# Side-chain preferences of a minibinder against a bacterial predicted aconitase subunit 2

The target was a bacterial protein annotated as predicted aconitase subunit 2.

Target sequence: MVELTCTYVIAPREPMRVELLFSHDPISFFGGVNAADGRVLDYRHGNYQHSMTDKAFAFPFGKGSSGAGLVLMEMERLKTAPAAIINIRTDPVILTGPLISKHFHDQLLPVINLSPEDYAGLEGKKVVELFPTGNTLRAFNQV

Starting binder sequence: SERREDVLLVFAILFAKFGITLESMKKNPEIAREGLVKFIDAALREANEEQLRTIANPFRVVTEAFKRVFQ

In silico complex, binder last:
Amino acid sequence: MVELTCTYVIAPREPMRVELLFSHDPISFFGGVNAADGRVLDYRHGNYQHSMTDKAFAFPFGKGSSGAGLVLMEMERLKTAPAAIINIRTDPVILTGPLISKHFHDQLLPVINLSPEDYAGLEGKKVVELFPTGNTLRAFNQV
Amino acid sequence: SERREDVLLVFAILFAKFGITLESMKKNPEIAREGLVKFIDAALREANEEQLRTIANPFRVVTEAFKRVFQ
Repeated sequence: MVELTCTYVIAPREPMRVELLFSHDPISFFGGVNAADGRVLDYRHGNYQHSMTDKAFAFPFGKGSSGAGLVLMEMERLKTAPAAIINIRTDPVILTGPLISKHFHDQLLPVINLSPEDYAGLEGKKVVELFPTGNTLRAFNQV
Repeated sequence: SERREDVLLVFAILFAKFGITLESMKKNPEIAREGLVKFIDAALREANEEQLRTIANPFRVVTEAFKRVFQ
């Protein structure tokens, strides 16, 4: 187990423990993700064809267009969205999905930021534990 | 209300690259319509057919939210 410093841009309502899908590569939600099944579509991405559905999806930053948040919102409607997003920095366009989901679906999608150094500490981890308060998360080598 | 402010924030985020701000839309909601036209035009230039299909439904949801809050 490792404890990492983070910022909860959108914190979970309760402690949560979720499988981690960790990426070295940035992601484009608009064009790089299949909203129907949560799989990464970009052939060159390290998680190509892996599904982010119901996992903490970690990527360093987005290759965002304005449409990124709309894709994420559609994924929430389809029940294919990640359970949480973890990155080094969050483009505002990604947050449009979480904001609308709060009002229309009464759903909360946690968004967490880490420094580049702490983000690197996620490599090789299989599970994360996220908290409603404070500025830390826990990452585990085992499921 | 809180709902109105959050919907305005969503549009401000979506339209930021067009110079449309939260404050401007608060003063004149018709500016959001201009932003929607610009957003659609940009999406048509940038996106393939499958990408456009993916965002069609959430785009309708967001525009309906706007109508409820500002009408």

All structures and effects on binding described here were computed predictions, and none was measured in the laboratory.

## The nonpolar surface around target L70 and T96

In the first trial, A47T+N57I+P58K was predicted to be a far worse binder than the starting design, which served as the initial reference. Binder A47 had rested against target F30, N57 against target R77, and P58, in helix 4, against target L70, M73 and E74. The variant could not be placed reliably on the target. A long, charged lysine may have fitted poorly in the space of a compact proline, although its effect was not isolated.

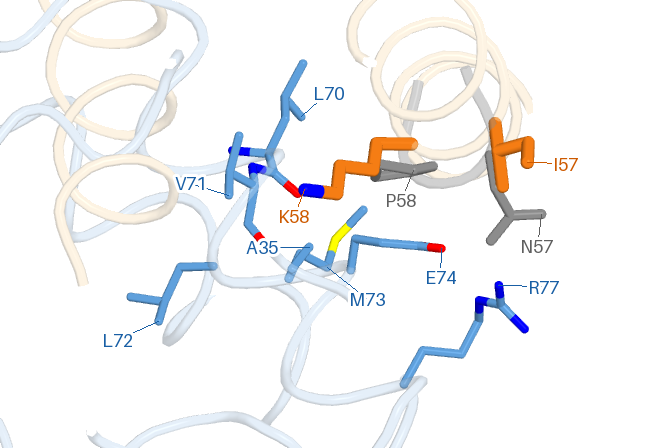
Binder P58K and N57I overlaid on the reference pose near target L70, M73, E74 and R77, with old side chains in gray, new ones in orange and target residues in blue. Each close-up shows one of several predicted models, with close polar atoms joined by dashes; a bond that most other predictions lack is treated as absent in the text.

The model suggested that V10N+P58N left affinity far lower than before. In the reference, V10 of binder helix 1 lay against target T96, L99 and I100, while binder P58 covered the patch around target M73. No dependable complex emerged with the asparagines, plausibly because polar amides are costly to bury without hydrogen-bond partners.

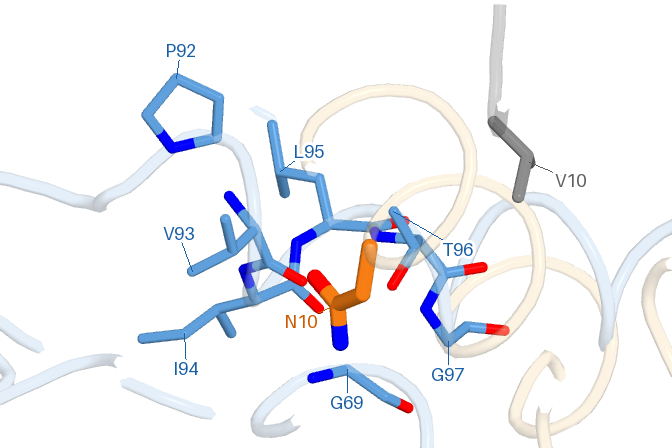
Binder V10N overlaid on the reference pose, beside target P92, V93 and T96.

The F39R+E46F variant was computed to bind much less tightly than the reference. Both mutations lay in binder helix 3, where F39 had contacted target L70 and E46 had no consistent partner. The variant's position was uncertain. Replacing an aromatic ring with a charged group beside a leucine offered a likely explanation, though E46F could also have contributed.

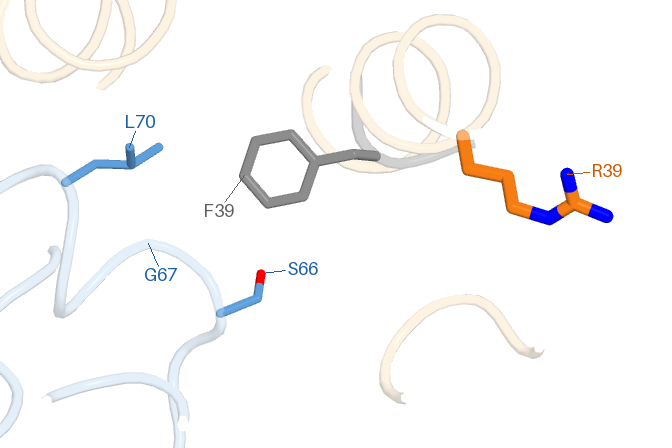
Binder F39R with target S66, G67 and L70.

When V10Q+P58N+V62G was introduced, the predicted verdict was severe impairment of binding. Besides making binder positions 10 and 58 polar, it removed the helix 4 valine that had met target M73 and I100. No clear binding mode remained. Lost nonpolar contact and a helix loosened by glycine were both possible causes.

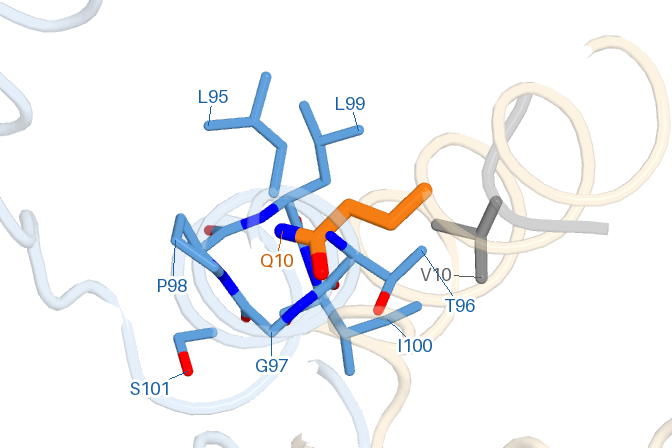
Binder V10Q superimposed on the reference pose, near target T96, L99 and I100.

For I13V+A47V, binding was expected to be weaker than that of the reference. Binder I13, in helix 1, had reached target P92, V93 and T96, and the binder's loop residue A47 had met target F30. Although both positions stayed hydrophobic, the variant found no convincing placement, suggesting that size or shape mattered at one or both.

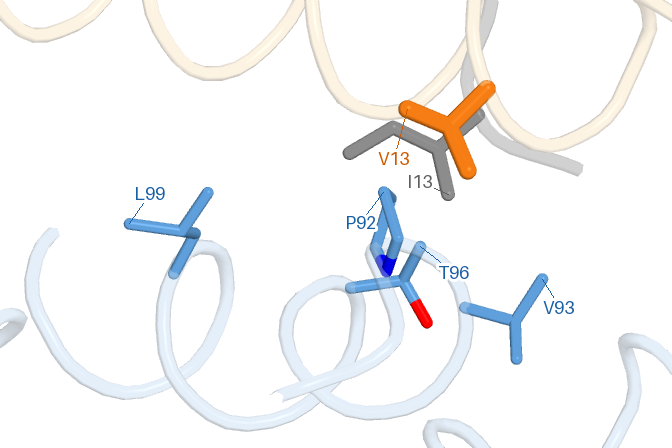
Binder I13V with target P92, V93, T96 and L99.

Against the reference, V10H+T54Y+V62Y was predicted to lose heavily on binding. Binder V10 and V62 had both lain against target I100, while T54 in helix 4 had only grazed target A35, V71 and E74. The new contacts could not be established, but the rings may have been too bulky for spaces that had held small, branched side chains.

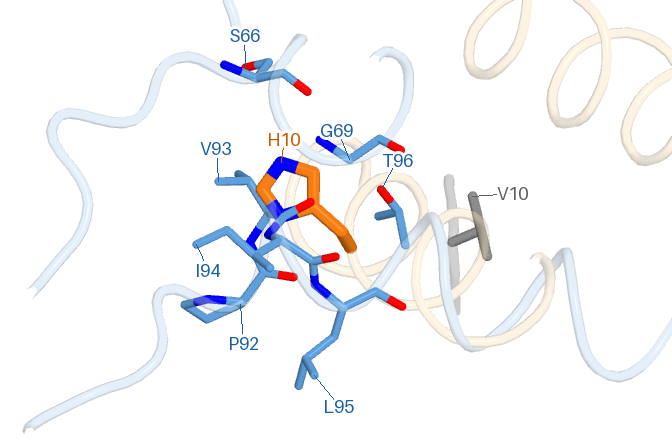
Binder V10H overlaid on the reference pose, near target P92, V93 and T96.

## The rim at target H103 and F104 and the helix bearing L70

The E2F+L9I variant was modelled as a worse binder than the reference. In binder helix 1, E2 had brushed target H103, and L9 had brushed target L99. The new F2 settled against target F104, whereas I9 kept no regular contact. The added aromatic contact apparently did not offset the costs, which may have included a lost negative charge or isoleucine's different shape.

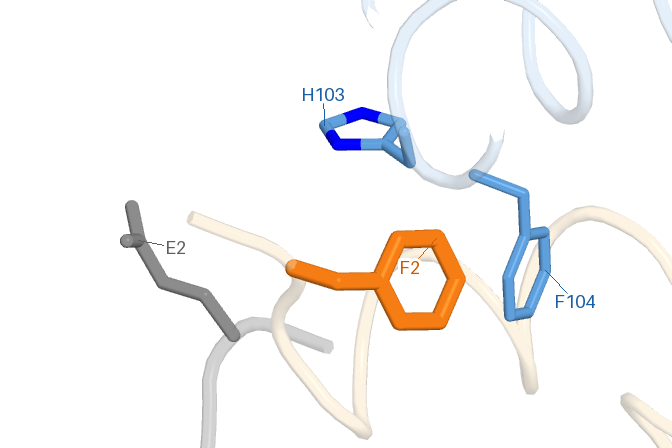
Binder E2F near target H103 and F104, with the earlier binder overlaid on the new pose.

The model indicated that P58Y alone lowered affinity. The binder proline's contacts with target L70, M73 and E74 gave way to an unresolved arrangement. This single mutation suggested that the site had little room for a large aromatic side chain.

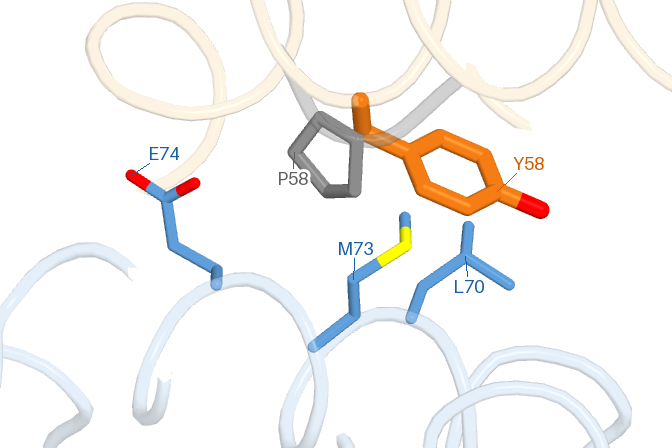
Binder P58Y with target L70, M73 and E74.

The F39N+R68S variant was predicted to bind far less tightly than the reference. Binder F39 had leaned on target L70, while R68 in helix 4 had only skimmed target F104. The variant had no trustworthy pose. As with F39R, loss of the ring beside the target leucine was a reasonable but unisolated explanation.

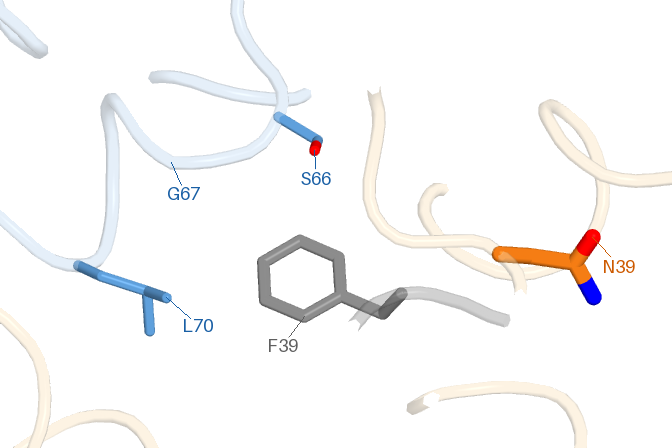
Binder F39N with target S66, G67 and L70.

With T54S introduced, the computed verdict was impaired binding. Binder T54 had made only glancing contact with target A35, V71 and E74, yet removing its methyl group left the complex poorly defined. The methyl may have helped local packing, but such light contacts did not readily explain the result.

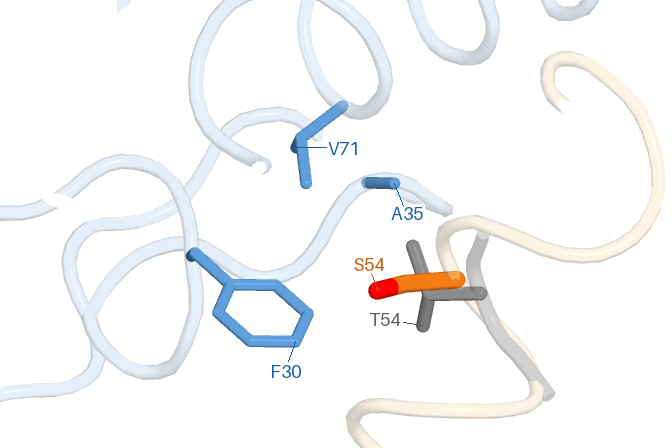
Binder T54S with target F30, A35 and V71.

For P58A, binding was expected to be on par with the reference, and the mutation was not retained. Alanine kept the contact with target L70 but gave up those with M73 and E74. Meanwhile, binder I55 reached target V71, and binder F59 reached target L70. Taken with P58Y, this implied that compactness mattered more here than the proline ring itself.

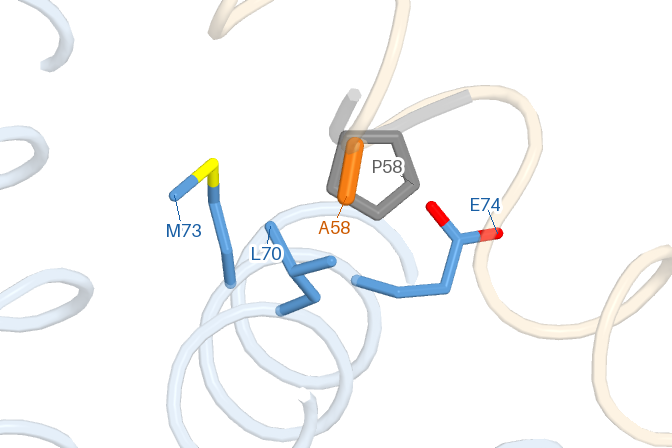
Binder P58A with target L70, M73 and E74.

Against the reference, R68E won on predicted binding by a wide margin, and this variant became the new reference. Glutamate, like arginine, only skimmed target F104, but binder E2 now lay against target H103 and binder F59 against target L70. The contacts at position 68 did not account for the gain. The charge reversal may have suited a target site containing K102 and R77, or altered interactions within the binder.

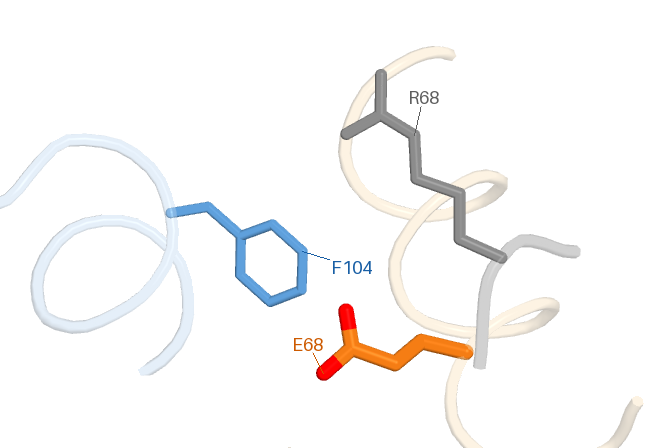
Binder R68E beside target F104.

## The patch formed by target F30, S66 and L70

The F39Y variant was predicted to be a worse binder than the reference, which now carried E68. Tyrosine rested on target L70 as phenylalanine had, so the contacts gave no clear cause. In this background, the added hydroxyl may have been partly buried without a compensating hydrogen bond.

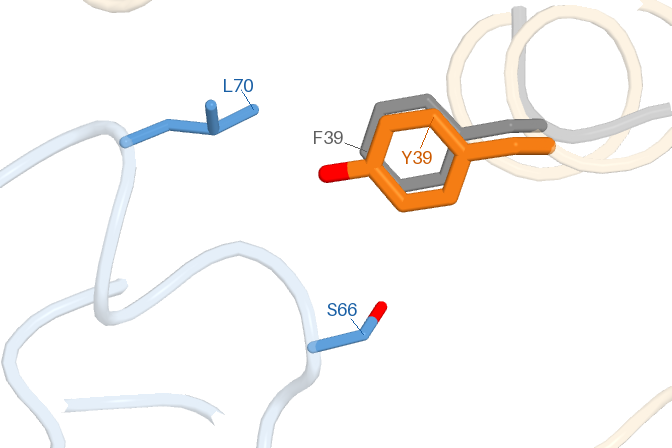
Binder F39Y with target S66 and L70.

According to the model, I55N left affinity far lower than before. Binder I55, in helix 4, had bridged target F30 and L70, whereas asparagine merely grazed target A35, V71 and E74. Binder P58 also lost target M73 and E74, and binder V61 lost target F104. New hydrogen bonds from binder E46 to target S66 did not compensate. The isoleucine therefore appeared to be a hydrophobic anchor that seated much of its helix.

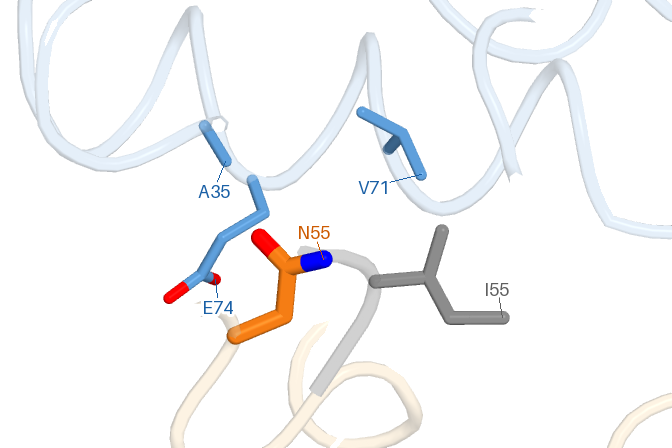
Binder I55N near target A35, V71 and E74, with the earlier binder overlaid on the new pose.

## The two flanks, at target F104 and S66

The V7L+A42E variant was computed to bind more tightly than the reference and replaced it, with both mutations joining R68E. In binder helix 1, V7 had scarcely reached target I100 and F104, but the longer leucine packed against both. In helix 3, E42 lightly touched target S66, where alanine had lacked a partner. Binder E2 lost its packing with target H103, as did binder R3 with target F104. Better filling of the nonpolar patch was a plausible source of the gain, but neither mutation was tested alone.

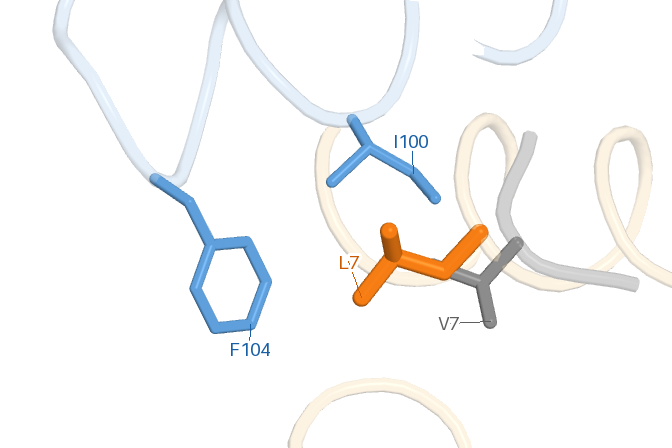
Binder V7L with target I100 and F104.

When L7V+V10E+A47V was introduced, the prediction was a large impairment of binding. The mutations shortened binder L7 beside target I100 and F104, put a charge where V10 had met target T96, L99 and I100, and enlarged A47, by now only lightly touching target F30. No reliable complex was obtained. Burying a carboxylate was probably costly, consistent with the other variants that made position 10 polar.

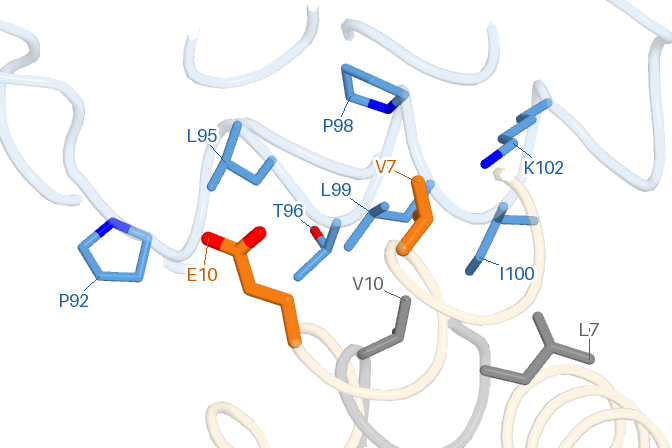
Binder V10E and L7V superimposed on the reference pose, near target T96, L99 and I100.

For N57G+V61T, binding was expected to roughly match that of the reference, which was kept. Glycine gave up the contact of binder N57 with target R77, while threonine, similar in shape to valine, preserved the contacts of position 61 with target M73 and F104. Both helix 4 positions seemed fairly tolerant, unless opposing effects had cancelled.

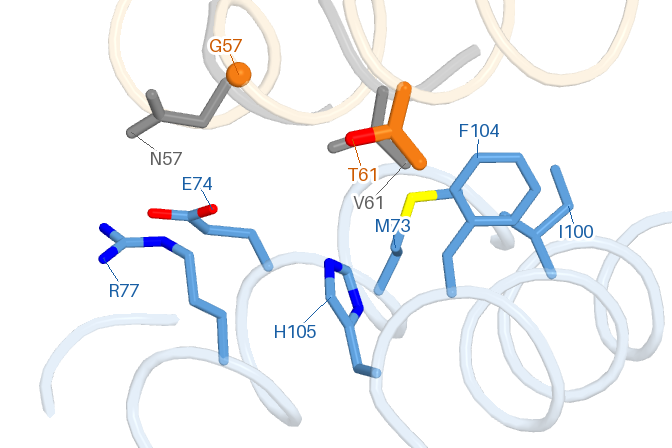
Binder V61T and N57G with target M73, E74, R77 and F104.

Against the reference, F39Y+A43V+F59L was predicted to win on binding, and all three mutations were carried forward. Binder Y39 kept the ring's contacts with target S66 and L70 and added a hydrogen bond to the S66 backbone. Binder A43, also in helix 3, had only brushed target F30 and L70, whereas valine packed against S66 and L70. Binder L59 maintained contact with target L70, and binder N57 gained a hydrogen bond to target E74. Since F39Y alone had fared worse, its value seemed to depend on its surroundings, although the other mutations might instead have outweighed a continuing cost.

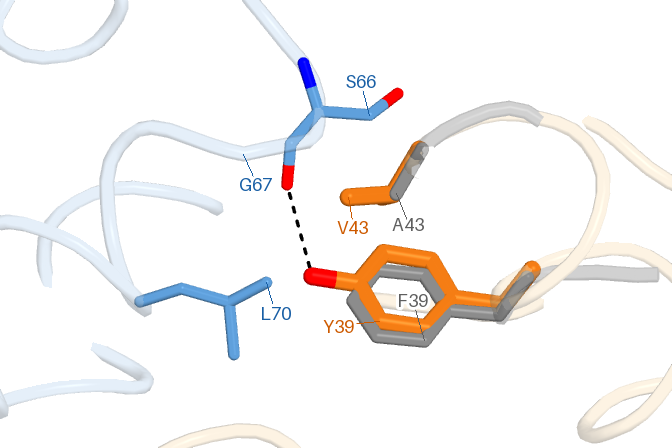
Binder F39Y and A43V with target S66, G67 and L70.

The L7F+A47L+L59K variant was modelled as a worse binder than the new reference and was set aside. Binder F7 added target H103 to its contacts with I100 and F104, and L47 pressed on target F30, which alanine had only grazed. Binder V43 also reached target F30, and binder E64 reached target F104. However, position 59 lost target L70, binder Q51 lost target F30, and binder N57 lost its hydrogen bond to target E74. Exchanging a nonpolar contact for a charged lysine may have outweighed the added packing, though the larger residues could also have disturbed the fit.

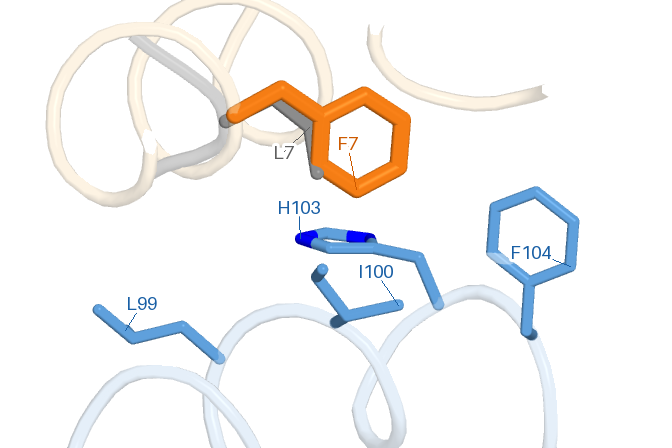
Binder L7F with target L99, I100, H103 and F104.

## The interface as a whole

The best design overall carried V7L+F39Y+A42E+A43V+F59L+R68E. It was predicted to bind far better than the starting design, and its interface was modelled with confidence.

Final binder sequence: SERREDLLLVFAILFAKFGITLESMKKNPEIAREGLVKYIDEVLREANEEQLRTIANPLRVVTEAFKEVFQ

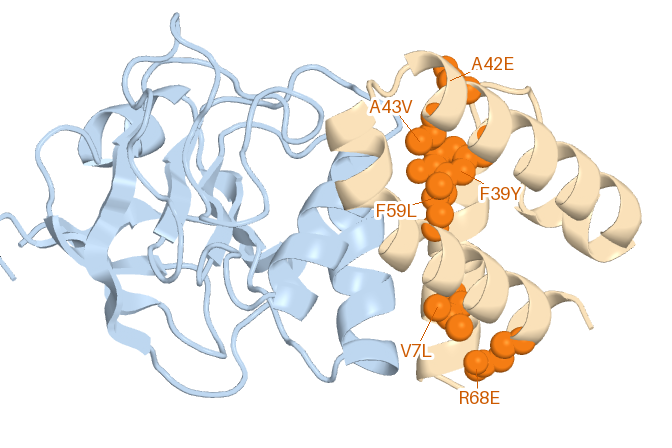
The whole final complex, with the target in pale blue, the binder in pale orange and side chains that differ from the start as orange spheres.

The predictions favored a binder that covered two largely nonpolar surfaces. From helix 1, binder L7, L9, V10, I13 and L14 lined the target stretch from P92 to F104, with leucine at 7, valine at 10 and isoleucine at 13 in the best combination. From helices 3 and 4, binder Y39, V43, I55, P58 and L59 surrounded target L70. The clearest preferences there were for a hydrophobic anchor at 55, which also reached target F30, and a compact proline or alanine at 58. The better combinations kept an aromatic ring at 39 and nonpolar residues at 43 and 59, and tyrosine was favored only in the variant that also had V43 and L59.

Polar side chains were accommodated around this core. In the final model, binder E2 and D6 formed salt bridges with target K102, binder R3 and D6 hydrogen-bonded to target H103, and binder K17, Y39 and E42 hydrogen-bonded to target S66. Despite their light contacts, binder position 68 strongly favored glutamate over arginine, and position 54 favored threonine over serine.

Single mutations argued against asparagine at binder position 55 and a bulky tyrosine at 58. Combined mutations argued, less directly, against polar or charged residues at 10, loss of the ring at 39, lysine at 59, residues larger than alanine at 47, and glycine or tyrosine at 62. Overall, the predictions favored closely fitting nonpolar side chains at the center of the interface, with charges and hydrogen bonds kept to its edges.